User: Which surface of the Polyangium acyl-CoA thioesterase does this 66-residue minibinder cover?

Target: MHEVALSSDRFDKPTGRSSTTFAPPPPPAAARFSVCQEIAVLWGDIDALGHVNNTRYFGWLEETRLVYLRMIGVDLSTGASQTPVLASTSVDFLRPVFWPDSVRVEGKTTRLGRTSLTMDYRVTSVGQQAVVATGSAVVVLLAPNTGRPVPIPDLIRDAIRRLDPDARDTL

Starting binder: SEEKEKLMREILREHYKFFLENMERIYEYAKADGKDSPEDRKKLYKRYFKLFLKNMKEEFEEILNQ

The two are predicted to dock like this:
């Protein structure tokens, strides 16, 4: 008996990280994520069915995405020469989340294109010690004056490659 | 203030009641995962109670800072 699984700093099963496999990877070890936020589940997040409203997950992803964008050097100020916009996002809901809880939201870039990038997410409930959702988002950089996509600057592209070397480059 | 203390007491009572109700749901999900021993339930309760206390502390701090 071991209740160690995904708690703490080890997201994999004890070496034996196995097994079950499917999973998303054990996580790697496996799923190597470059950004992580722990977010408290709020009393107000709970819907009439007694668990977290599904729309709240998108806010958790957004909070984590904004941290990631700052890490790679995107200027989020109102005077910035480019503006990230969310072109699409999705969540696969695997387990309900209850209150009280905290969720650990992990993110990474999986695809790096000319004007856009795709992030993947994993959401883990601290209370359940289990993955409760996975998600995806496509972010495009726009010129604020024209609203047109612009190339991701080399400095930002390099930062993404350092943080997420496994990202697929579609440039 | 006394108004804030009354509010916090009301919040605590309602949240603790909901916490206990939700623990039953949490136990059922853990049972489906094969975690139904008395030791498993004890671990779950301890973990979720810490989360409950953390959430209450954060909420009360926000109220006190208004």
């Amino acid at each position: 008996m071991h209740e160690v699984a995904l708690s703490s700093d080890r997201f994999d099963k004890p070496t034996g990280r196995s097994s079950t496999t499917f999973a998303p990877p054990p996580p790697p070890a496996a799923a190597r994520f470059s950004v992580c936020q722990e977010i408290a589940v709020l009393w107000g997040d709970i819907d009439a069915l007694g668990h977290v409203n599904n729309t709240r997950y998108f806010g958790w992803l957004e909070e984590t995405r904004l941290v990631y964008l700052r890490m790679i050097g995107v200027d989020l100020s109102t005077g910035a020469s480019q503006t990230p916009v969310l072109a699409s996002t999705s969540v696969d809901f695997l387990r309900p989340v209850f209150w009280p809880d905290s969720v650990r939201v992990e993110g990474k870039t999986t695809r790096l294109g000319r004007t856009s990038l795709t992030m993947d997410y994993r959401v883990t409930s601290v209370g359940q010690q289990a993955v409760v959702a996975t998600g995806s988002a496509v972010v495009v950089l726009l010129a604020p004056n024209t609203g047109r996509p612009v190339p991701i600057p080399d400095l930002i592209r390099d930062a993404i490659r350092r943080l997420d070397p496994d990202a697929r480059d579609t440039l | 203030s006394e108004e804030k203390e009354k509010l916090m007491r009301e919040i605590l009572r309602e949240h603790y009641k909901f916490f206990l109700e939700n623990m039953e749901r949490i136990y059922e999900y853990a049972k489906a995962d094969g975690k139904d021993s008395p030791e498993d339930r004890k671990k779950l309760y301890k973990r979720y109670f810490k989360l409950f206390l953390k959430n209450m502390k954060e909420e009360f701090e926000e109220i006190l800072n208004q």

Reply: Its two helices lie across the target's loop residues F98, W99 and P100, reaching W43 and the region around G127. All structures and outcomes here are computed, not measured.

User: What do K35Y and K54G do to the starting design?

Reply: Predicted binding is about unchanged. In the binder's loop, Y35 gains contact with target R17 and hydrogen-bonds to the S18 backbone, while G54 in helix 2 gives up a salt bridge to target E38. Gain and loss may cancel, and neither swap is kept.

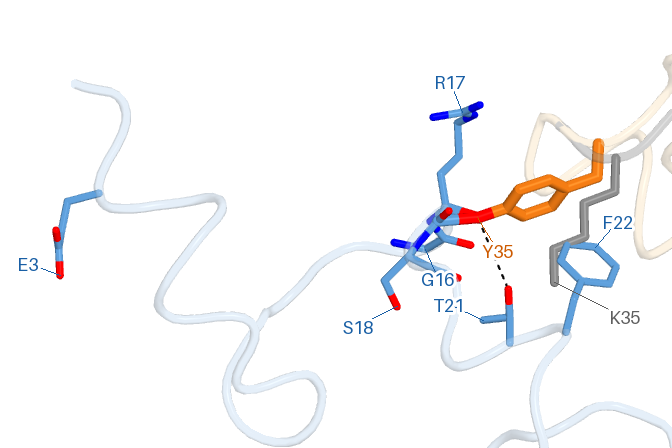
K35Y near target R17 and S18, with the old side chain gray, the new one orange and target residues blue. Each close-up shows one of several predicted models, with close polar atoms joined by dashes; only those that persist from model to model count as bonds in the text.

User: What about H15M with F52Y?

Reply: The prediction hardly moves, so the start remains the running best. M15 in helix 1 still touches target W43 and W99, and Y52 in helix 2 keeps an aromatic ring against target W99 and P100.

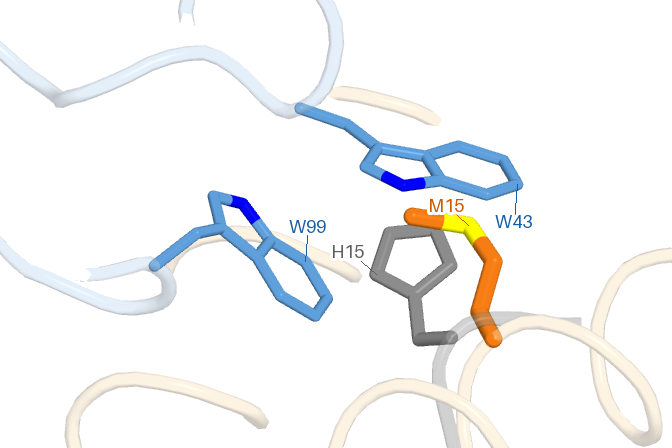
H15M beside target W43 and W99.

User: And H15M with N22S?

Reply: Predicted binding is improved, making this the running best. M15 keeps its contacts, and the shorter S22 in helix 1 preserves the hydrogen bond to the target's W99 backbone. Binder N55 and E59 gain contacts, so serine may let the helices settle closer, though neither swap is tested alone.

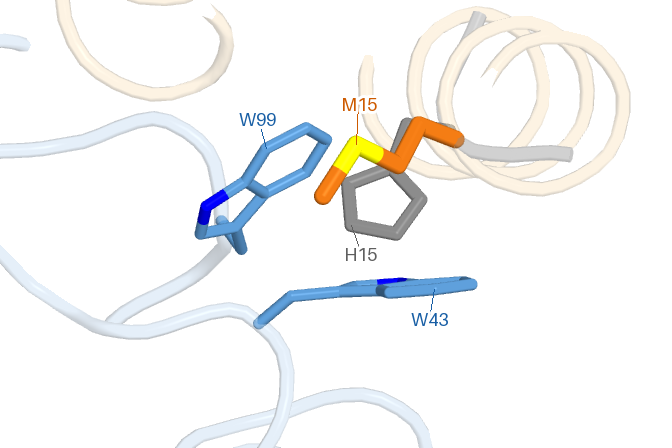
H15M with target W43 and W99.

User: How do S22V and L51Y fare?

Reply: They are expected to hurt badly and are dropped. V22 touches target F98 but lacks the hydroxyl that bonded to W99. In helix 2, the larger Y51 reaches past target P100 and D101 to S102 and V126, and the binder shifts. The missing bond, the added bulk or both could be responsible.

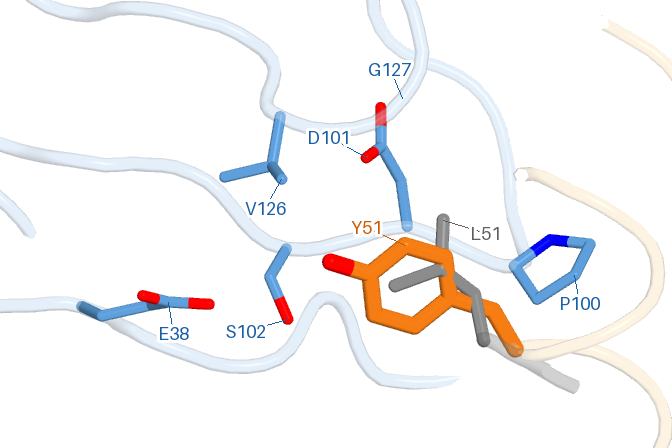
L51Y among target P100, D101, S102 and V126.

User: What does Y48H do?

Reply: Predicted binding stays level, and the swap is not kept. Histidine in helix 2 still rests against target G127 but loses tyrosine's hydrogen bond to the Q128 backbone, suggesting that bond is dispensable.

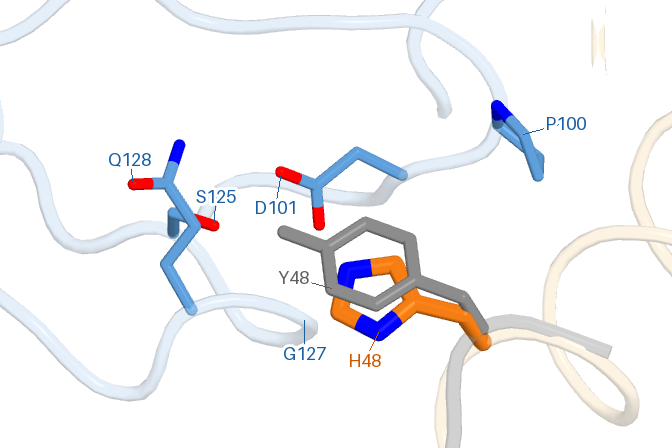
Y48H near target G127 and Q128.

User: And S22A with Y48E?

Reply: Predicted binding is reduced, so the running best stands. Both positions lose their hydrogen bonds to the target backbone and only graze the surface as the binder shifts. Alanine has no hydroxyl and glutamate no ring to lay against target G127, but this trial cannot separate their effects.

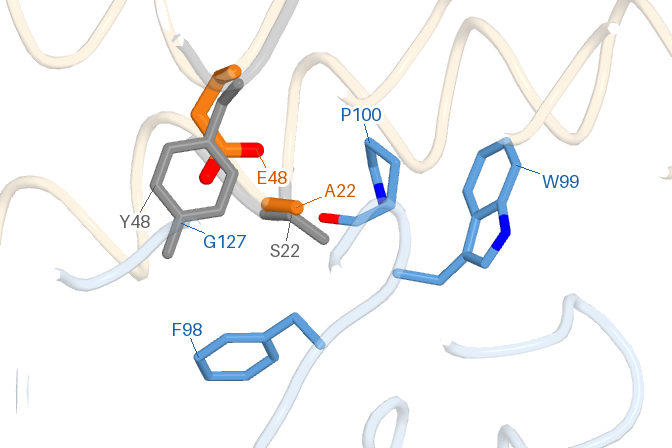
Y48E and S22A near target F98, W99, P100 and G127, with the old binder laid onto the new pose.

User: What happens with F18L?

Reply: This swap is expected to help and joins the running best. Leucine in helix 1 meets the same hydrophobic target residues as phenylalanine: W43, I46 and W99. It may fit them more comfortably, but the contacts alone do not explain the gain.

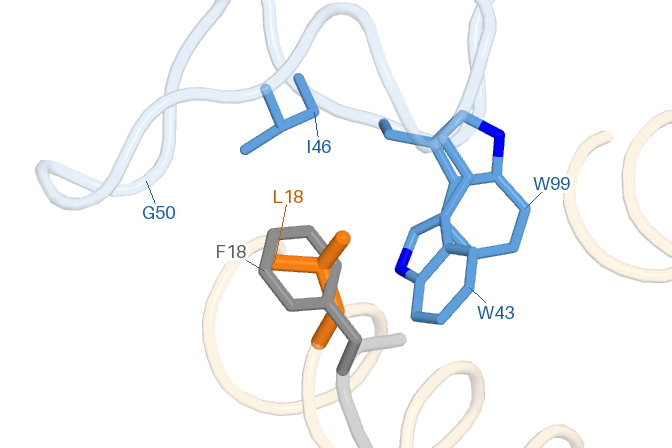
F18L beside target W43, I46 and W99.

User: And D33L?

Reply: Modelled binding is much the same, so it is not kept. Position 33 in helix 1 loses its salt bridge to target R95, which leucine only brushes. Elsewhere, some packing on target W43 and I46 goes, while binder K54 pairs with target E38, perhaps compensating.

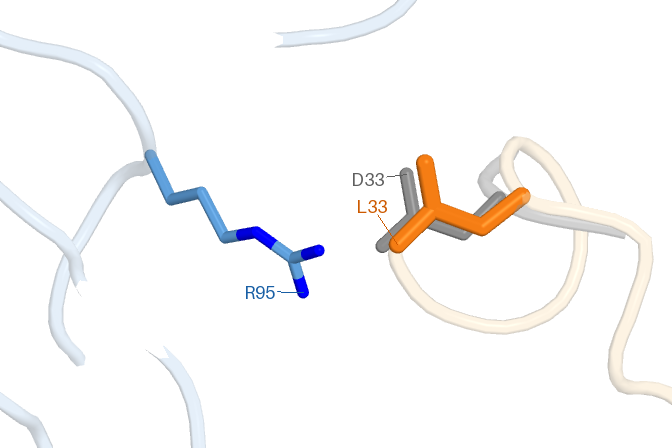
D33L near target R95, with the old binder laid onto the new pose.

User: What about D33Q with N55A?

Reply: Together they improve predicted binding, and both are carried forward. Q33 lets go of target R95, while A55 in helix 2 loses hydrogen bonds to the target's V41 and D101 backbones and only skims W99 and P100. Binder R47, Y48 and L51 gain contacts around target V126 to Q129, which may outweigh those losses and reduced packing on W43. Neither swap can take sole credit.

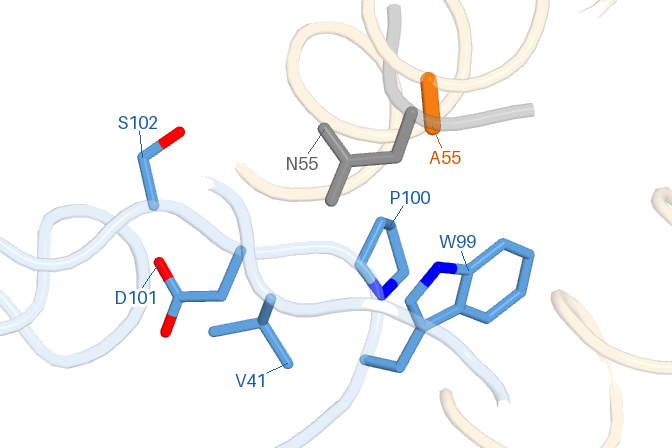
N55A near target V41, W99, P100 and D101.

User: How does F19N fare?

Reply: Predicted binding is sharply reduced, and F19 stays. Its ring in helix 1 lies against target P100, a nonpolar contact that small, polar asparagine probably cannot replace. The variant cannot be placed reliably, so its contacts are unknown.

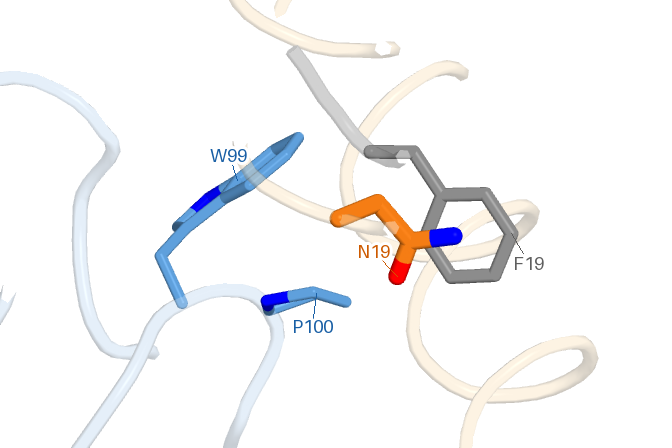
F19N with target W99 and P100.

User: And A55G?

Reply: It is expected to hurt, so A55 remains. Glycine loses alanine's light touch on target W99 and P100. Its flexibility may also destabilize helix 2.

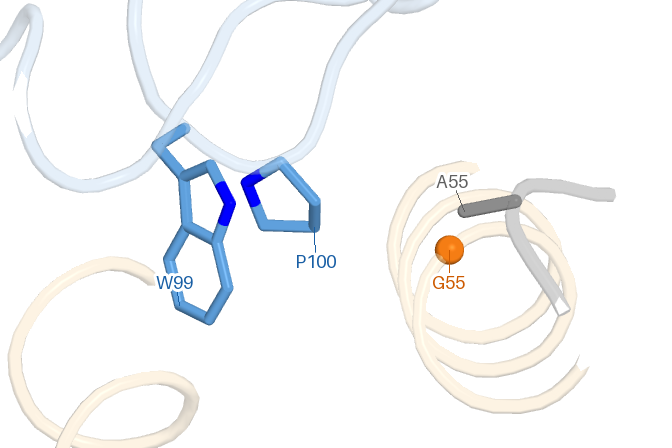
A55G beside target W99 and P100.

User: What do Y29H and Y48R do?

Reply: They greatly reduce predicted binding and are discarded. In the running best, Y29 in helix 1 covers target P96, F98 and Q128, while Y48 bonds to the target's G127 and Q128 backbones. Losing both tyrosines may loosen that end, but the variant has no dependable placement to inspect.

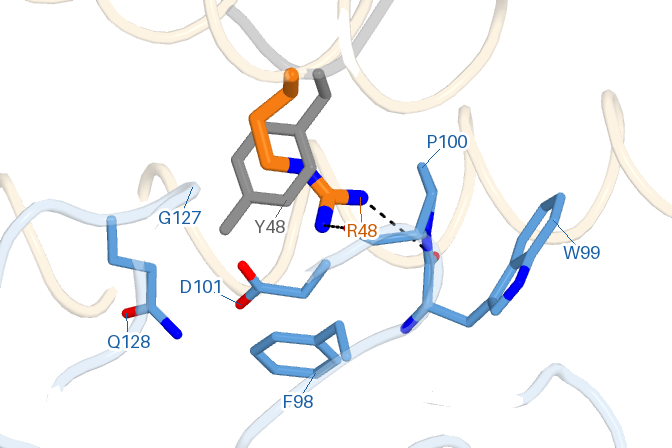
Y48R near target D101, G127 and Q128.

User: How about R25Y with R47F?

Reply: Predicted binding falls steeply, and both arginines stay. Y25 in helix 1 keeps contact with target G50 and F98 and adds L49. F47 in helix 2 touches target G127 and Q129 but cannot make arginine's hydrogen bonds to them. The binder shifts and its Y48 loses hydrogen bonds too, so a disrupted polar network is plausible, though neither swap is isolated.

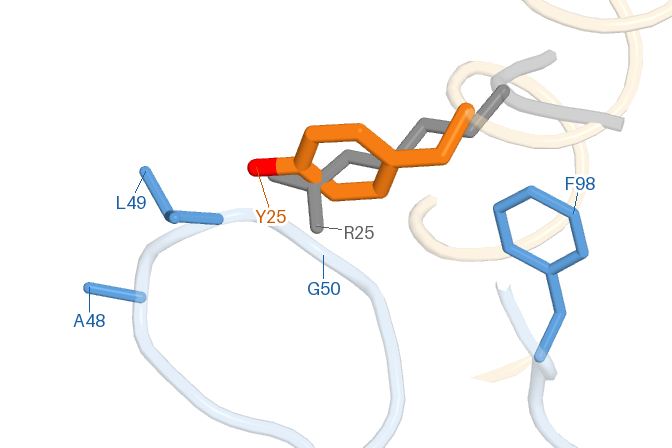
R25Y near target L49, G50 and F98.

User: And Y29H alone?

Reply: Predicted binding is reduced, so Y29 stays. The smaller ring still meets target P96 and F98 but misses Q128, and binder Y48 loses its bond to target G127. The drop is milder than with Y48R included, suggesting that swap added harm.

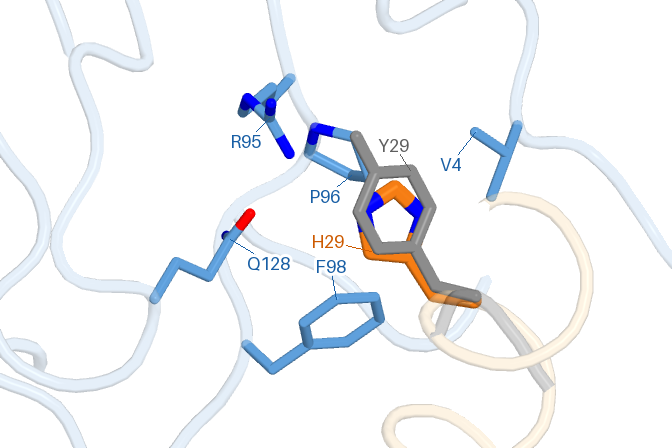
Y29H near target P96, F98 and Q128, with the old binder laid onto the new pose.

User: What about S22W with F52D?

Reply: The pair is expected to hurt severely and is dropped. No trustworthy arrangement emerges. Tryptophan may crowd the spot where serine bonds to target W99, while aspartate puts a charge where phenylalanine lay against that same residue. Either could be the cause.

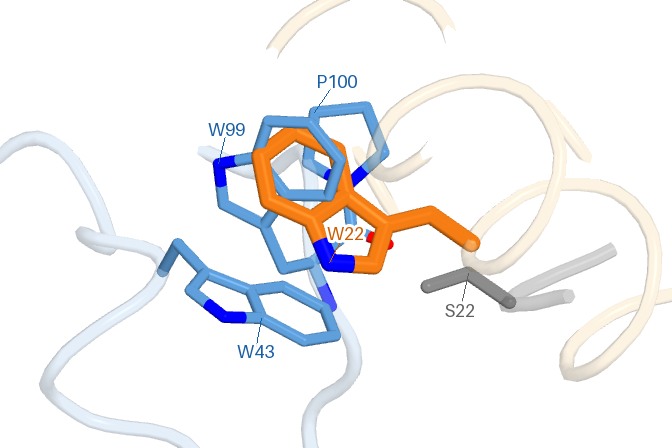
S22W near target W43, W99 and P100, with the variant laid onto the earlier design's pose.

User: And M15W with E58Q?

Reply: Predicted binding is essentially unchanged, and neither is kept. W15 touches target W99 as methionine does. E58 in helix 2 only grazes target A40 and Q58 makes no lasting contact, so little seems at stake there.

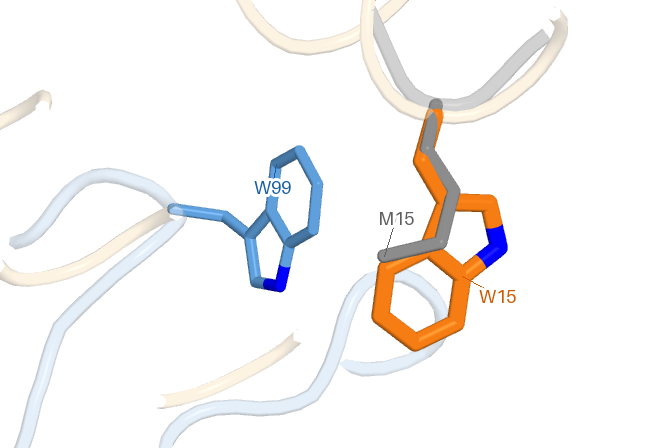
M15W beside target W99.

User: Which design is best overall?

Reply: The one carrying H15M, F18L, N22S, D33Q and N55A. Its predicted binding is greatly improved over the start, and its interface is modelled with confidence.

Final binder: SEEKEKLMREILREMYKLFLESMERIYEYAKAQGKDSPEDRKKLYKRYFKLFLKAMKEEFEEILNQ

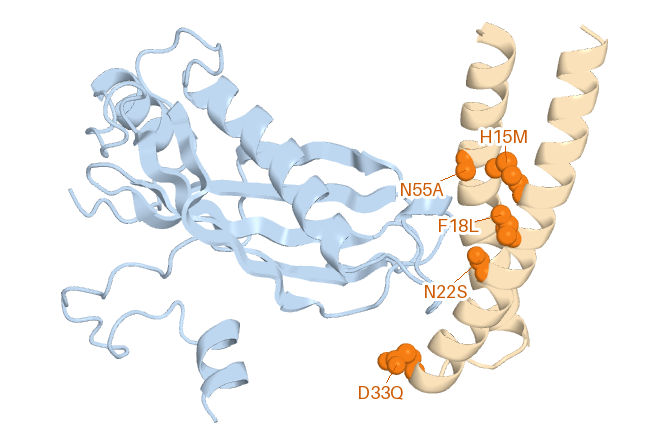
The whole final complex, with the target pale blue, the binder pale orange and side chains that differ from the start as orange spheres.

User: What does this target want from a binder?

Reply: The predictions favor a largely hydrophobic cover over target F98, W99 and P100, supplied by binder M15, F19, I26, Y29, L51 and F52, with R25 also against F98. At binder position 18, leucine is preferred to phenylalanine beside target W43.

Polar contacts surround that cover. Binder S22 bonds to the target's W99 backbone, binder R47 and Y48 bond to target G127 through Q129, and binder K54 pairs with target E38. The salt bridge to target R95 appears optional, and binder position 15 accepts several sizeable side chains.

Within the binder, the predictions argue against asparagine at 19, histidine at 29 and glycine at 55. Less certainly, because the evidence comes from paired swaps, they favor keeping a small hydrogen-bonding residue at 22, arginine at 47 and aromatic rings at 48 and 52.